Engineer: The target is the bacterial addiction module toxin RelE: MRVIALSTLKACWENNQALMDAREPALAWYRHVQKANWSTPADVKRDFRNASILRDGRVVFNIAGNKYRLVVWINYAYRVVYIRFIGTHAQYDAIDAQTI

The starting antibody Fv is: VH: QVQLQQSDAELVKPGASVKISCKASGYGSTIVEIHWAKQKPEQGLEWIGYINEVLGMLKYNEKFKGKATLTADKSSSTAYMQLNSLTSEDSAVYFCKRIFIDHWGQGTTLTVSS VL: DIQMTQSPASLSVSVGETVTITCRASENIDYDLAWYQQKQGKSPQLLVYAADALQDGVPSRFSGSGSGTQYSLKINSLQSEDFGSYYCQHNYDYPYTFGGGTRLEIK

Here is the predicted structure of the unmutated complex.
Amino acid sequence: MRVIALSTLKACWENNQALMDAREPALAWYRHVQKANWSTPADVKRDFRNASILRDGRVVFNIAGNKYRLVVWINYAYRVVYIRFIGTHAQYDAIDAQTI
Amino acid sequence: QVQLQQSDAELVKPGASVKISCKASGYGSTIVEIHWAKQKPEQGLEWIGYINEVLGMLKYNEKFKGKATLTADKSSSTAYMQLNSLTSEDSAVYFCKRIFIDHWGQGTTLTVSS
Amino acid sequence: DIQMTQSPASLSVSVGETVTITCRASENIDYDLAWYQQKQGKSPQLLVYAADALQDGVPSRFSGSGSGTQYSLKINSLQSEDFGSYYCQHNYDYPYTFGGGTRLEIK
């Protein structure tokens, strides 16, 4: 999958040292998804069983256990994974994962 | 669909400051992340920076550090860009946009003249 | 900073021709490239994201391609409404720089 963008992912910990423990799990997620060939939401759940599948190509991943939420939009036709948000569970409660 | 409405054109004197607004309207009009760009009439686009209110983050292109100040007001769903110490080089159209696949605001023309 | 070199700077062509616009990044941007169309006096409009993904509502005569440092936008069978300016932008790393633009004019 083409994952857009690595800079969005890095901003999570580069702008807040308290979130540095997100770095290794998020980069592991990024490397896995770059090599993945997802055609359906079922493919996503096969790789990430705890992922939440929402409507219209939206998916929420857990990063570092339950500490972080990663919201993406997936265009399966073009094999694009678009990062919309990454943050703590508390920060995630302040957004709408379906529309962000 | 969220729409971005920018404040009206400004005519200002050198050395003044201006504050350009970008209001989100439509369904789910919560401001989360707003990017800003500059375009001079005969020149290309320059990325200024972004503000993400939920994450408490600001990022500036180094070229615009000290020139631009980005803020946001969640209660009014409005992002702001203040431009300080204006010169004729700051005369441009300024755009706000949501991230990546979203549409741009209509633009705000700034004219700095003595 | 990652520099985006866009070419040509201007192009004069006729309706029905095929046009290719290129962007070269000074370093790898790993498909993190968008193409915009801008009509005079208007805001830019997204055509292509992630190098080759066509935005909804954009005609199929537009196509993006490329990888690494080399990217292209192709317009097949140019229509009268396709004249204007075109910009690439990367979002691989900050700052998110634009290409210098291509002005596409009717001949």
């Amino acid at each position: 999958m083409r994952v857009i963008a690595l800079s969005t992912l890095k901003a999570c910990w580069e702008n807040n040292q308290a979130l540095m423990d997100a770095r290794e799990p998020a980069l592991a997620w990024y490397r896995h998804v770059q090599k993945a060939n997802w055609s359906t939401p079922a493919d996503v759940k096969r790789d990430f069983r705890n992922a939440s599948i929402l409507r219209d190509g939206r998916v929420v991943f857990n990063i570092a256990g339950n500490k972080y939420r990663l919201v993406v939009w997936i265009n399966y036709a073009y094999r694009v994974v678009y990062i919309r948000f990454i943050g703590t569970h508390a920060q995630y409660d302040a957004i709408d994962a379906q529309t962000i | 669909q969220v729409q971005l409405q920018q404040s009206d054109a400004e005519l200002v004197k050198p050395g003044a400051s201006v504050k350009i607004s970008c209001k989100a309207s439509g369904y789910g009009s919560t401001i989360v992340e707003i990017h800003w760009a500059k375009q001079k009439p005969e020149q290309g686009l320059e990325w200024i920076g972004y503000i993400n209110e939920v994450l408490g983050m600001l990022k500036y292109n180094e070229k615009f550090k000290g020139k631009a100040t980005l803020t946001a007001d969640k209660s009014s769903s409005t992002a702001y860009m203040q431009l300080n110490s204006l010169t004729s080089e700051d005369s441009a159209v300024y755009f706000c946009k949501r991230i990546f696949i979203d549409h741009w605001g209509q633009g705000t023309t700034l004219t700095v003249s003595s | 900073d990652i520099q985006m070199t866009q070419s040509p700077a201007s192009l004069s062509v006729s309706v029905g021709e095929t046009v290719t616009i290129t962007c070269r990044a000074s370093e790898n941007i790993d498909y993190d490239l968008a193409w915009y169309q801008q009509k005079q006096g208007k805001s830019p409009q997204l055509l292509v994201y992630a190098a080759d993904a066509l935005q909804d509502g954009v005609p199929s005569r537009f196509s993006g391609s490329g990888s690494g440092t080399q990217y292209s936008l192709k317009i097949n069978s140019l229509q009268s409404e396709d004249f204007g300016s075109y910009y690439c932008q990367h979002n691989y790393d900050y700052p998110y720089t634009f290409g210098g633009g291509t002005r596409l004019e009717i001949k």

Where do they meet?

Analyst: On RelE strands bearing Arg2, Ile4, Trp73, Tyr82, Arg84 and Phe85, the neighbouring helices, and a tail ending at Ile100. Numbering is sequential along each chain. All structures and binding outcomes here are computational estimates, and none has been measured.

Engineer: How does a mutant with heavy Met57 to Ile and light Asn91 to Gly fare against the start?

Analyst: It is predicted to fare better, and becomes the working design. Heavy Ile57 keeps methionine's contacts with target Ala11 and Asn15. Light Gly91 gives up a backbone hydrogen bond to target Ser7, while heavy Lys59 gains a hydrogen bond to target Asn15. Neither replacement can be credited alone.

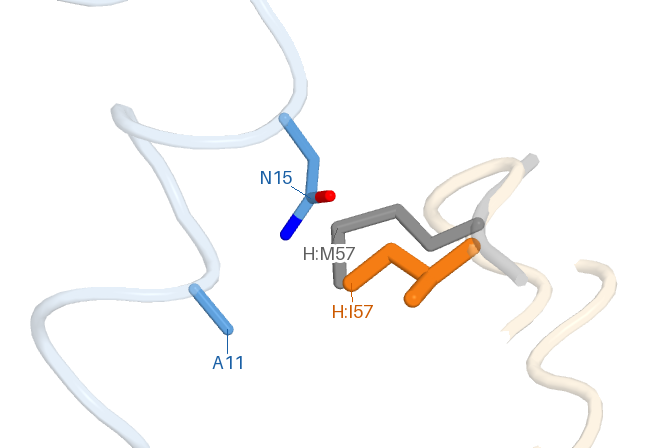
Heavy Met57 to Ile beside target Ala11 and Asn15, with the old side chain gray, the new one orange and target residues blue. Throughout, dashed lines are the polar contacts of just the one model drawn; only those that persist from model to model count as bonds in the text.

Engineer: Could light Tyr31 to Arg with light Tyr49 to Phe boost binding?

Analyst: No, predicted binding stays level, so neither is carried forward. Light Arg31 brings a like charge near target Arg2. Light Phe49 still rests on target Trp73 but lacks the hydroxyl that bonded to target Asn75. Together, these apparent drawbacks seem tolerated.

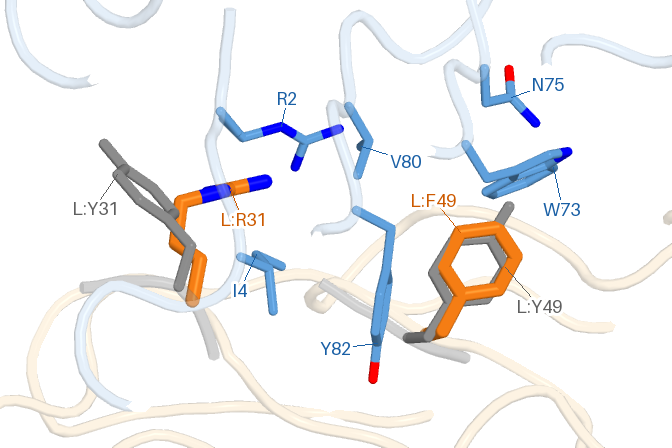
Light Tyr31 to Arg and Tyr49 to Phe, with target Arg2, Trp73 and Asn75.

Engineer: Light Asp93 to Arg: keep or toss?

Analyst: Toss; modelled binding worsens. Aspartate grazes target Ser7, whereas arginine finds no steady partner. Elsewhere, target Arg84 loses its salt bridge with heavy Asp102 and its packing with heavy Ile99, so the charge reversal may act indirectly.

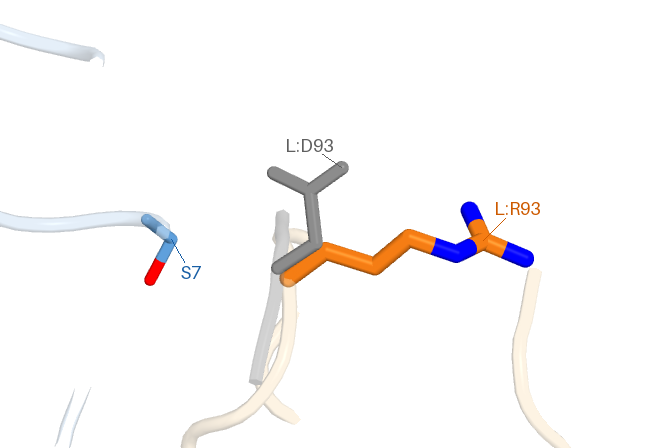
Light Asp93 to Arg near target Ser7.

Engineer: Is a mutant with heavy Glu53 to Arg and light Tyr94 to Phe going to bind worse?

Analyst: No, it is expected to bind better, and both join the working design. Neither old residue steadily touches RelE. Heavy Arg53 only brushes target Ala94, and light Phe94 stays out of contact. Heavy Phe100 gains packing against target Tyr82 while heavy Ile101 loses it against target Arg84, leaving the gain largely unexplained.

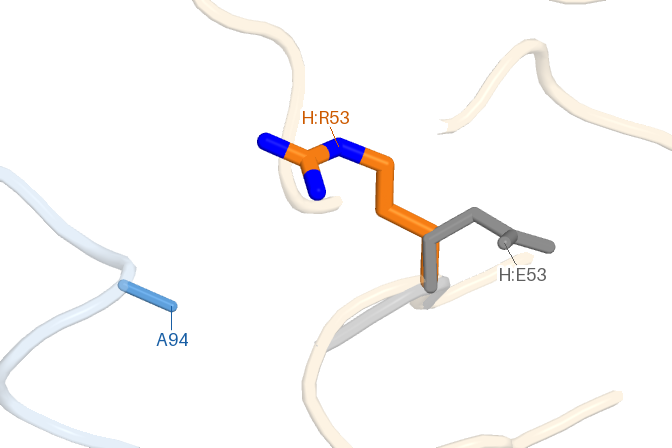
Heavy Glu53 to Arg near target Ala94.

Engineer: Does light Asp93 to Glu tend to improve or spoil binding?

Analyst: Seemingly neither, by prediction, so aspartate stays. Glutamate preserves both the negative charge and the glancing contact with target Ser7.

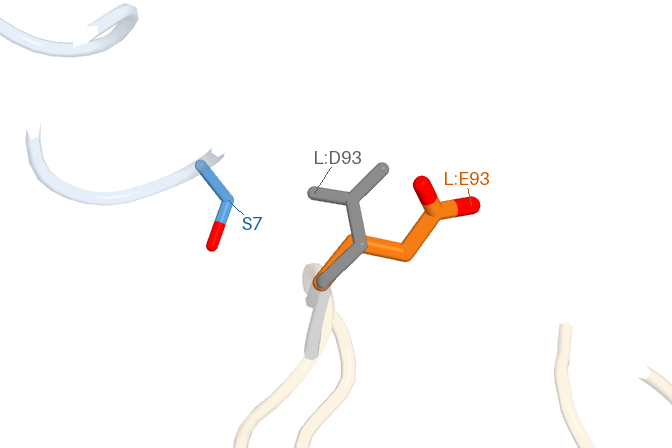
Light Asp93 to Glu near target Ser7.

Engineer: Does light Asp32 to Val with light Asp93 to Ile sacrifice binding strength?

Analyst: Yes, computed strength falls, and both are dropped. Light Val32 adds target Ala5 to the existing contact with target Ile4, while light Ile93 loses touch with target Ser7. A preference for an acid at light 93 would fit all three replacements there, though valine may share the blame.

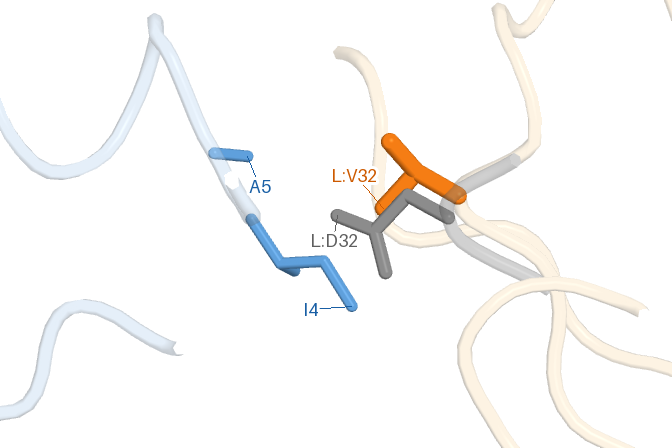
Light Asp32 to Val beside target Ile4 and Ala5.

Engineer: How does light Tyr49 to Asn with light Tyr96 to Leu fare?

Analyst: About equally in the predictions, so the working design stands. Light Asn49 trades contacts with target Trp73 and Asn75 for target Tyr82, and light 96 skims target Ser7 either way. New hydrogen bonds from light Asp30 to target Tyr30 and Gln34 may offset bonds lost elsewhere.

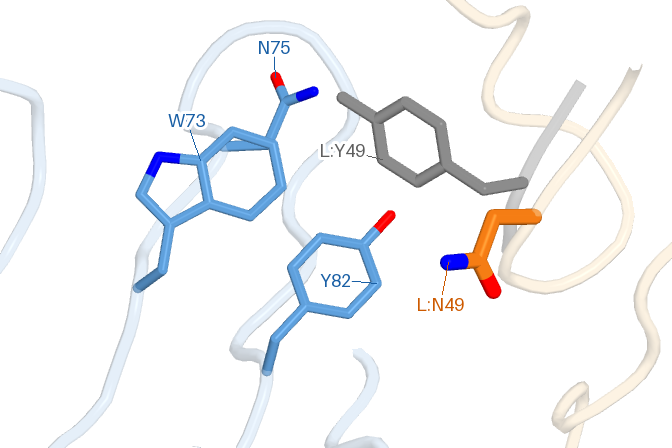
Light Tyr49 to Asn among target Trp73, Asn75 and Tyr82.

Engineer: Could heavy Leu55 to Trp boost binding?

Analyst: No, predicted binding drops sharply, and leucine stays. Leucine lies against target Phe85. Tryptophan instead reaches target Cys12, Leu19, Ile86, Gly87 and Gln91, hydrogen bonding to the Ile86 backbone. However, heavy Val32 and Val54 both lose target Ile95, and Val54 also loses target Ala94. The bulky ring probably makes its contacts at its neighbours' expense.

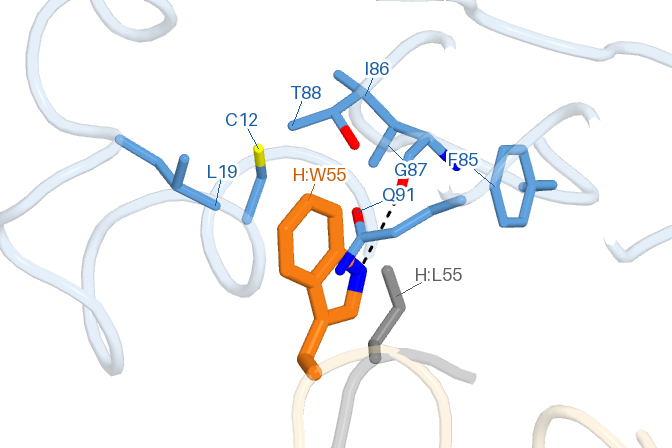
Heavy Leu55 to Trp among target Cys12, Leu19, Phe85, Ile86 and Gln91.

Engineer: Heavy Phe100 to Val: keep or toss?

Analyst: Either; modelled binding is about the same, and phenylalanine remains. Valine still meets target Tyr82, suggesting that this contact needs no aromatic ring.

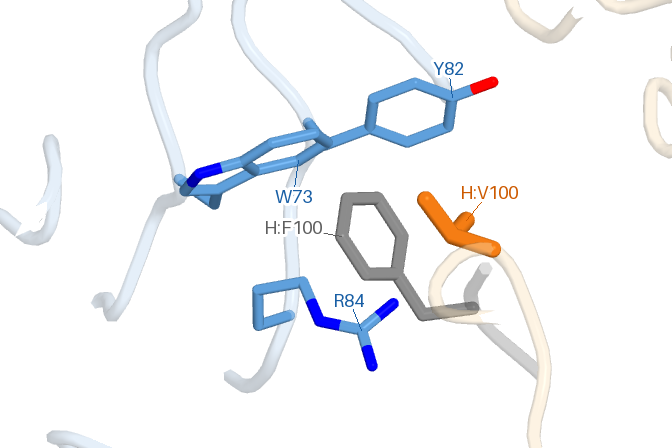
Heavy Phe100 to Val with target Trp73, Tyr82 and Arg84.

Engineer: Is a mutant with heavy Val32 to Phe and heavy Ile57 to Met going to bind worse?

Analyst: Yes, far worse by prediction, so both are discarded. Heavy Met57 touches the same residues as isoleucine. Heavy Phe32 keeps target Ile100 but loses Ile95, and heavy Val54 comes away from target Phe85, Gln91 and Ala94. Crowding by the ring is plausible, although its effect is not isolated.

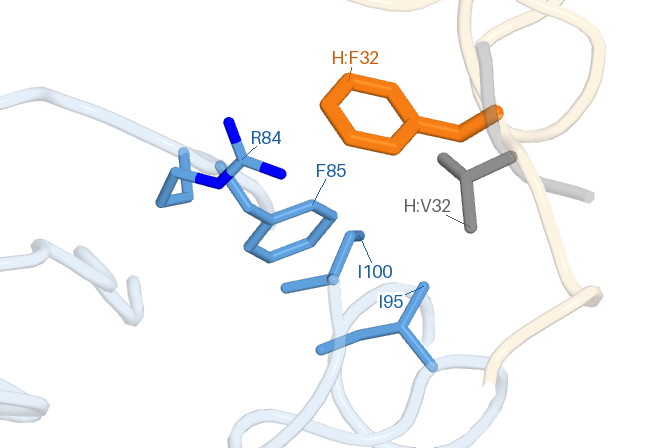
Heavy Val32 to Phe with target Phe85, Ile95 and Ile100.

Engineer: Does heavy Gly28 to Asp with heavy Phe100 to Glu improve or spoil binding?

Analyst: It tends to spoil computed binding, and neither is kept. Heavy Asp28 hydrogen bonds to target Thr99, which glycine only grazes, but sits near the like charge of target Asp96. Heavy Glu100 keeps the packing against target Tyr82 and adds a hydrogen bond. Repulsion, or the cost of stripping water from these acids, may outweigh the new bonds.

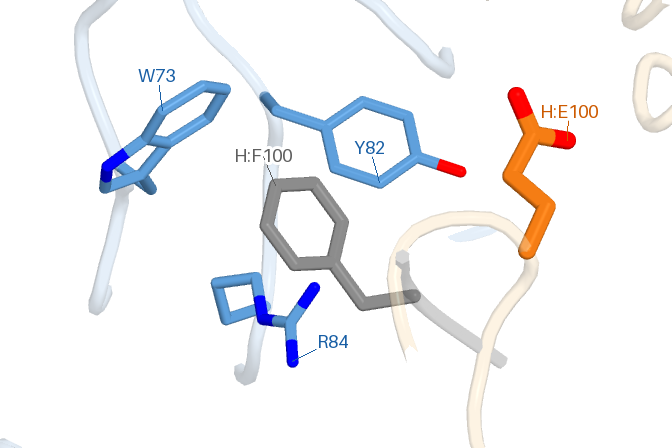
Heavy Phe100 to Glu with target Trp73, Tyr82 and Arg84.

Engineer: Does heavy Tyr27 to Gly sacrifice binding strength?

Analyst: No, predicted strength is preserved, though the working design retains tyrosine. Removing the ring removes its contact with target Thr99, which apparently contributes little.

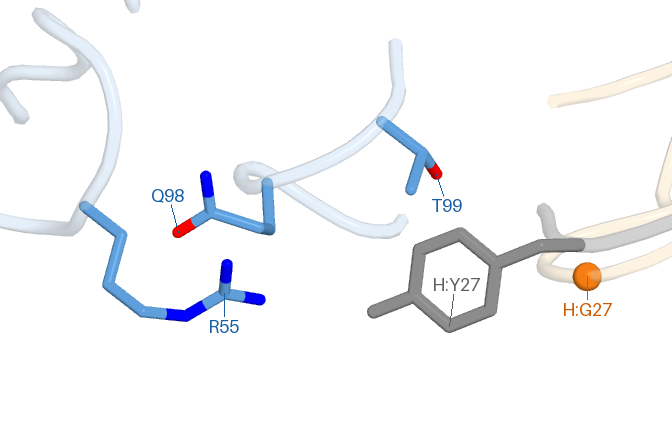
Heavy Tyr27 to Gly near target Arg55, Gln98 and Thr99.

Engineer: How does light Gly91 to Asp with light Tyr92 to Asp fare?

Analyst: Worse, as modelled, so both are left behind. Light 92 keeps its backbone hydrogen bond to target Ser7. Light Asp91 adds only faint contacts with target Ile4 and Tyr82 to glycine's with target Ala5 and Ser7. Adjacent acids without a positive partner may be costly here.

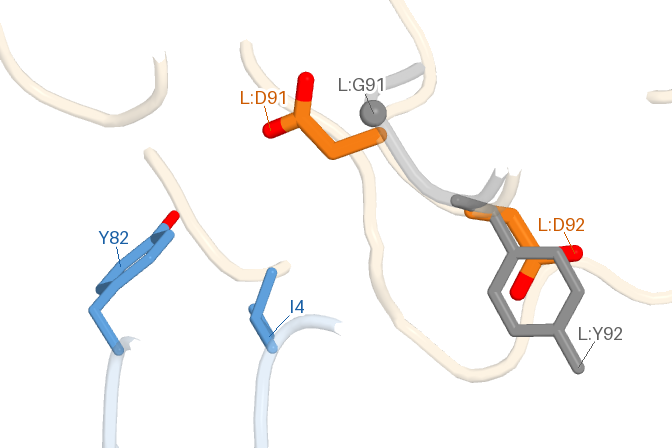
Light Gly91 to Asp and Tyr92 to Asp, with target Ile4 and Tyr82.

Engineer: Could light Tyr31 to Ser boost binding?

Analyst: No, binding is expected to stay level, and serine is not adopted. Tyrosine leans on target Arg2, whereas serine just brushes target Arg2 and Ile4, so the ring seems dispensable.

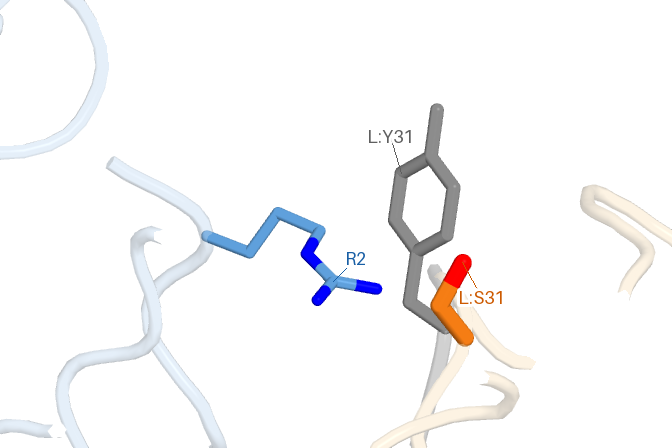
Light Tyr31 to Ser beside target Arg2.

Engineer: Heavy Phe100 to Asp with light Tyr31 to Asp: keep or toss?

Analyst: Either; predicted binding hardly moves, and the working design is unchanged. Light Asp31 adds a salt bridge to the packing against target Arg2. Heavy Asp100 loses target Tyr82 and only skims target Arg84 and Ile100. A gain and a loss may be cancelling.

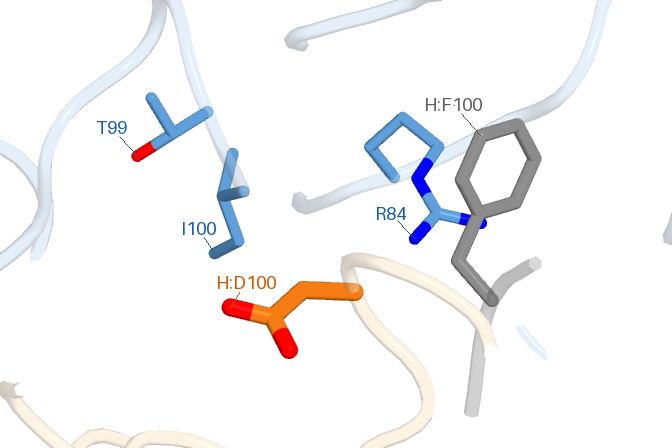
Heavy Phe100 to Asp near target Arg84, Thr99 and Ile100, with the old binder laid onto the new pose.

Engineer: Is light Tyr31 to Asp alone going to bind worse?

Analyst: No, better by prediction, and it enters the working design. Aspartate lies against target Arg2 as tyrosine does, but also forms a salt bridge. Since serine, and arginine in a paired mutant, bring no gain, the opposite charge is the likely cause. This also implies that heavy Phe100 to Asp cancels the benefit in the previous mutant.

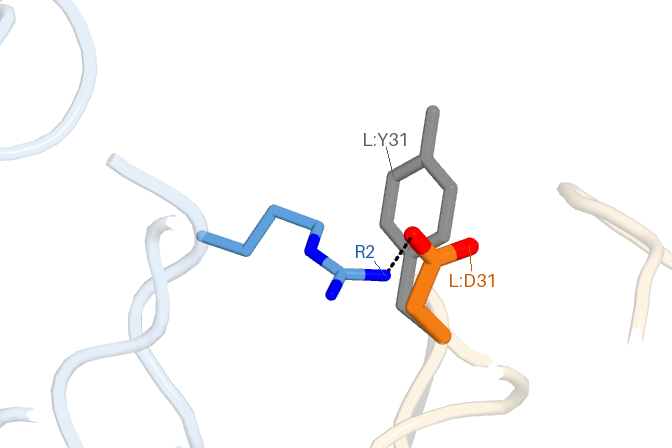
Light Tyr31 to Asp beside target Arg2.

Engineer: Which design is best overall?

Analyst: The one carrying heavy Glu53 to Arg and Met57 to Ile, with light Tyr31 to Asp, Asn91 to Gly and Tyr94 to Phe. It is predicted to bind far better than the start, with a confidently modelled interface: VH: QVQLQQSDAELVKPGASVKISCKASGYGSTIVEIHWAKQKPEQGLEWIGYINRVLGILKYNEKFKGKATLTADKSSSTAYMQLNSLTSEDSAVYFCKRIFIDHWGQGTTLTVSS VL: DIQMTQSPASLSVSVGETVTITCRASENIDDDLAWYQQKQGKSPQLLVYAADALQDGVPSRFSGSGSGTQYSLKINSLQSEDFGSYYCQHGYDFPYTFGGGTRLEIK

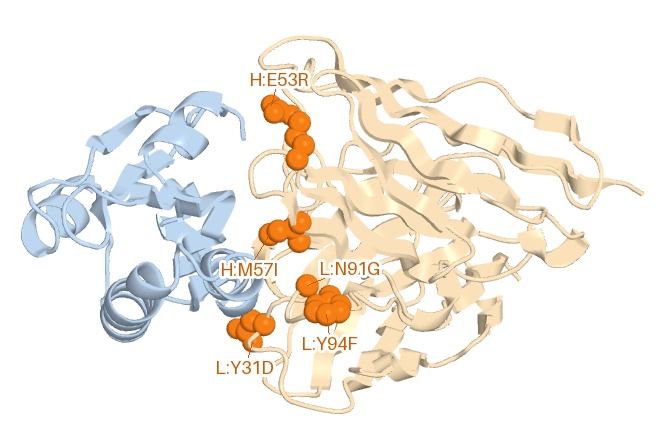
The final complex, with RelE pale blue, the antibody pale orange and side chains that differ from the start as orange spheres.

Engineer: What does RelE want from a binder?

Analyst: The predictions favor acids around target Arg2, supplied by light Asp31 and Asp52, and probably an acid at light 93. They favor aliphatic side chains at heavy 32, 54 and 55, covering target Phe85, Ile95 and Ile100, and a hydrophobic one at heavy 100 against target Tyr82. Heavy Ile57 covers target Ala11 and Asn15, while light Tyr49 meets target Trp73 but appears replaceable. They disfavor a large ring at heavy 55 and probably heavy 32, arginine at light 93, and, judging from paired mutants, acids at heavy 28 and 100 or light 91 and 92.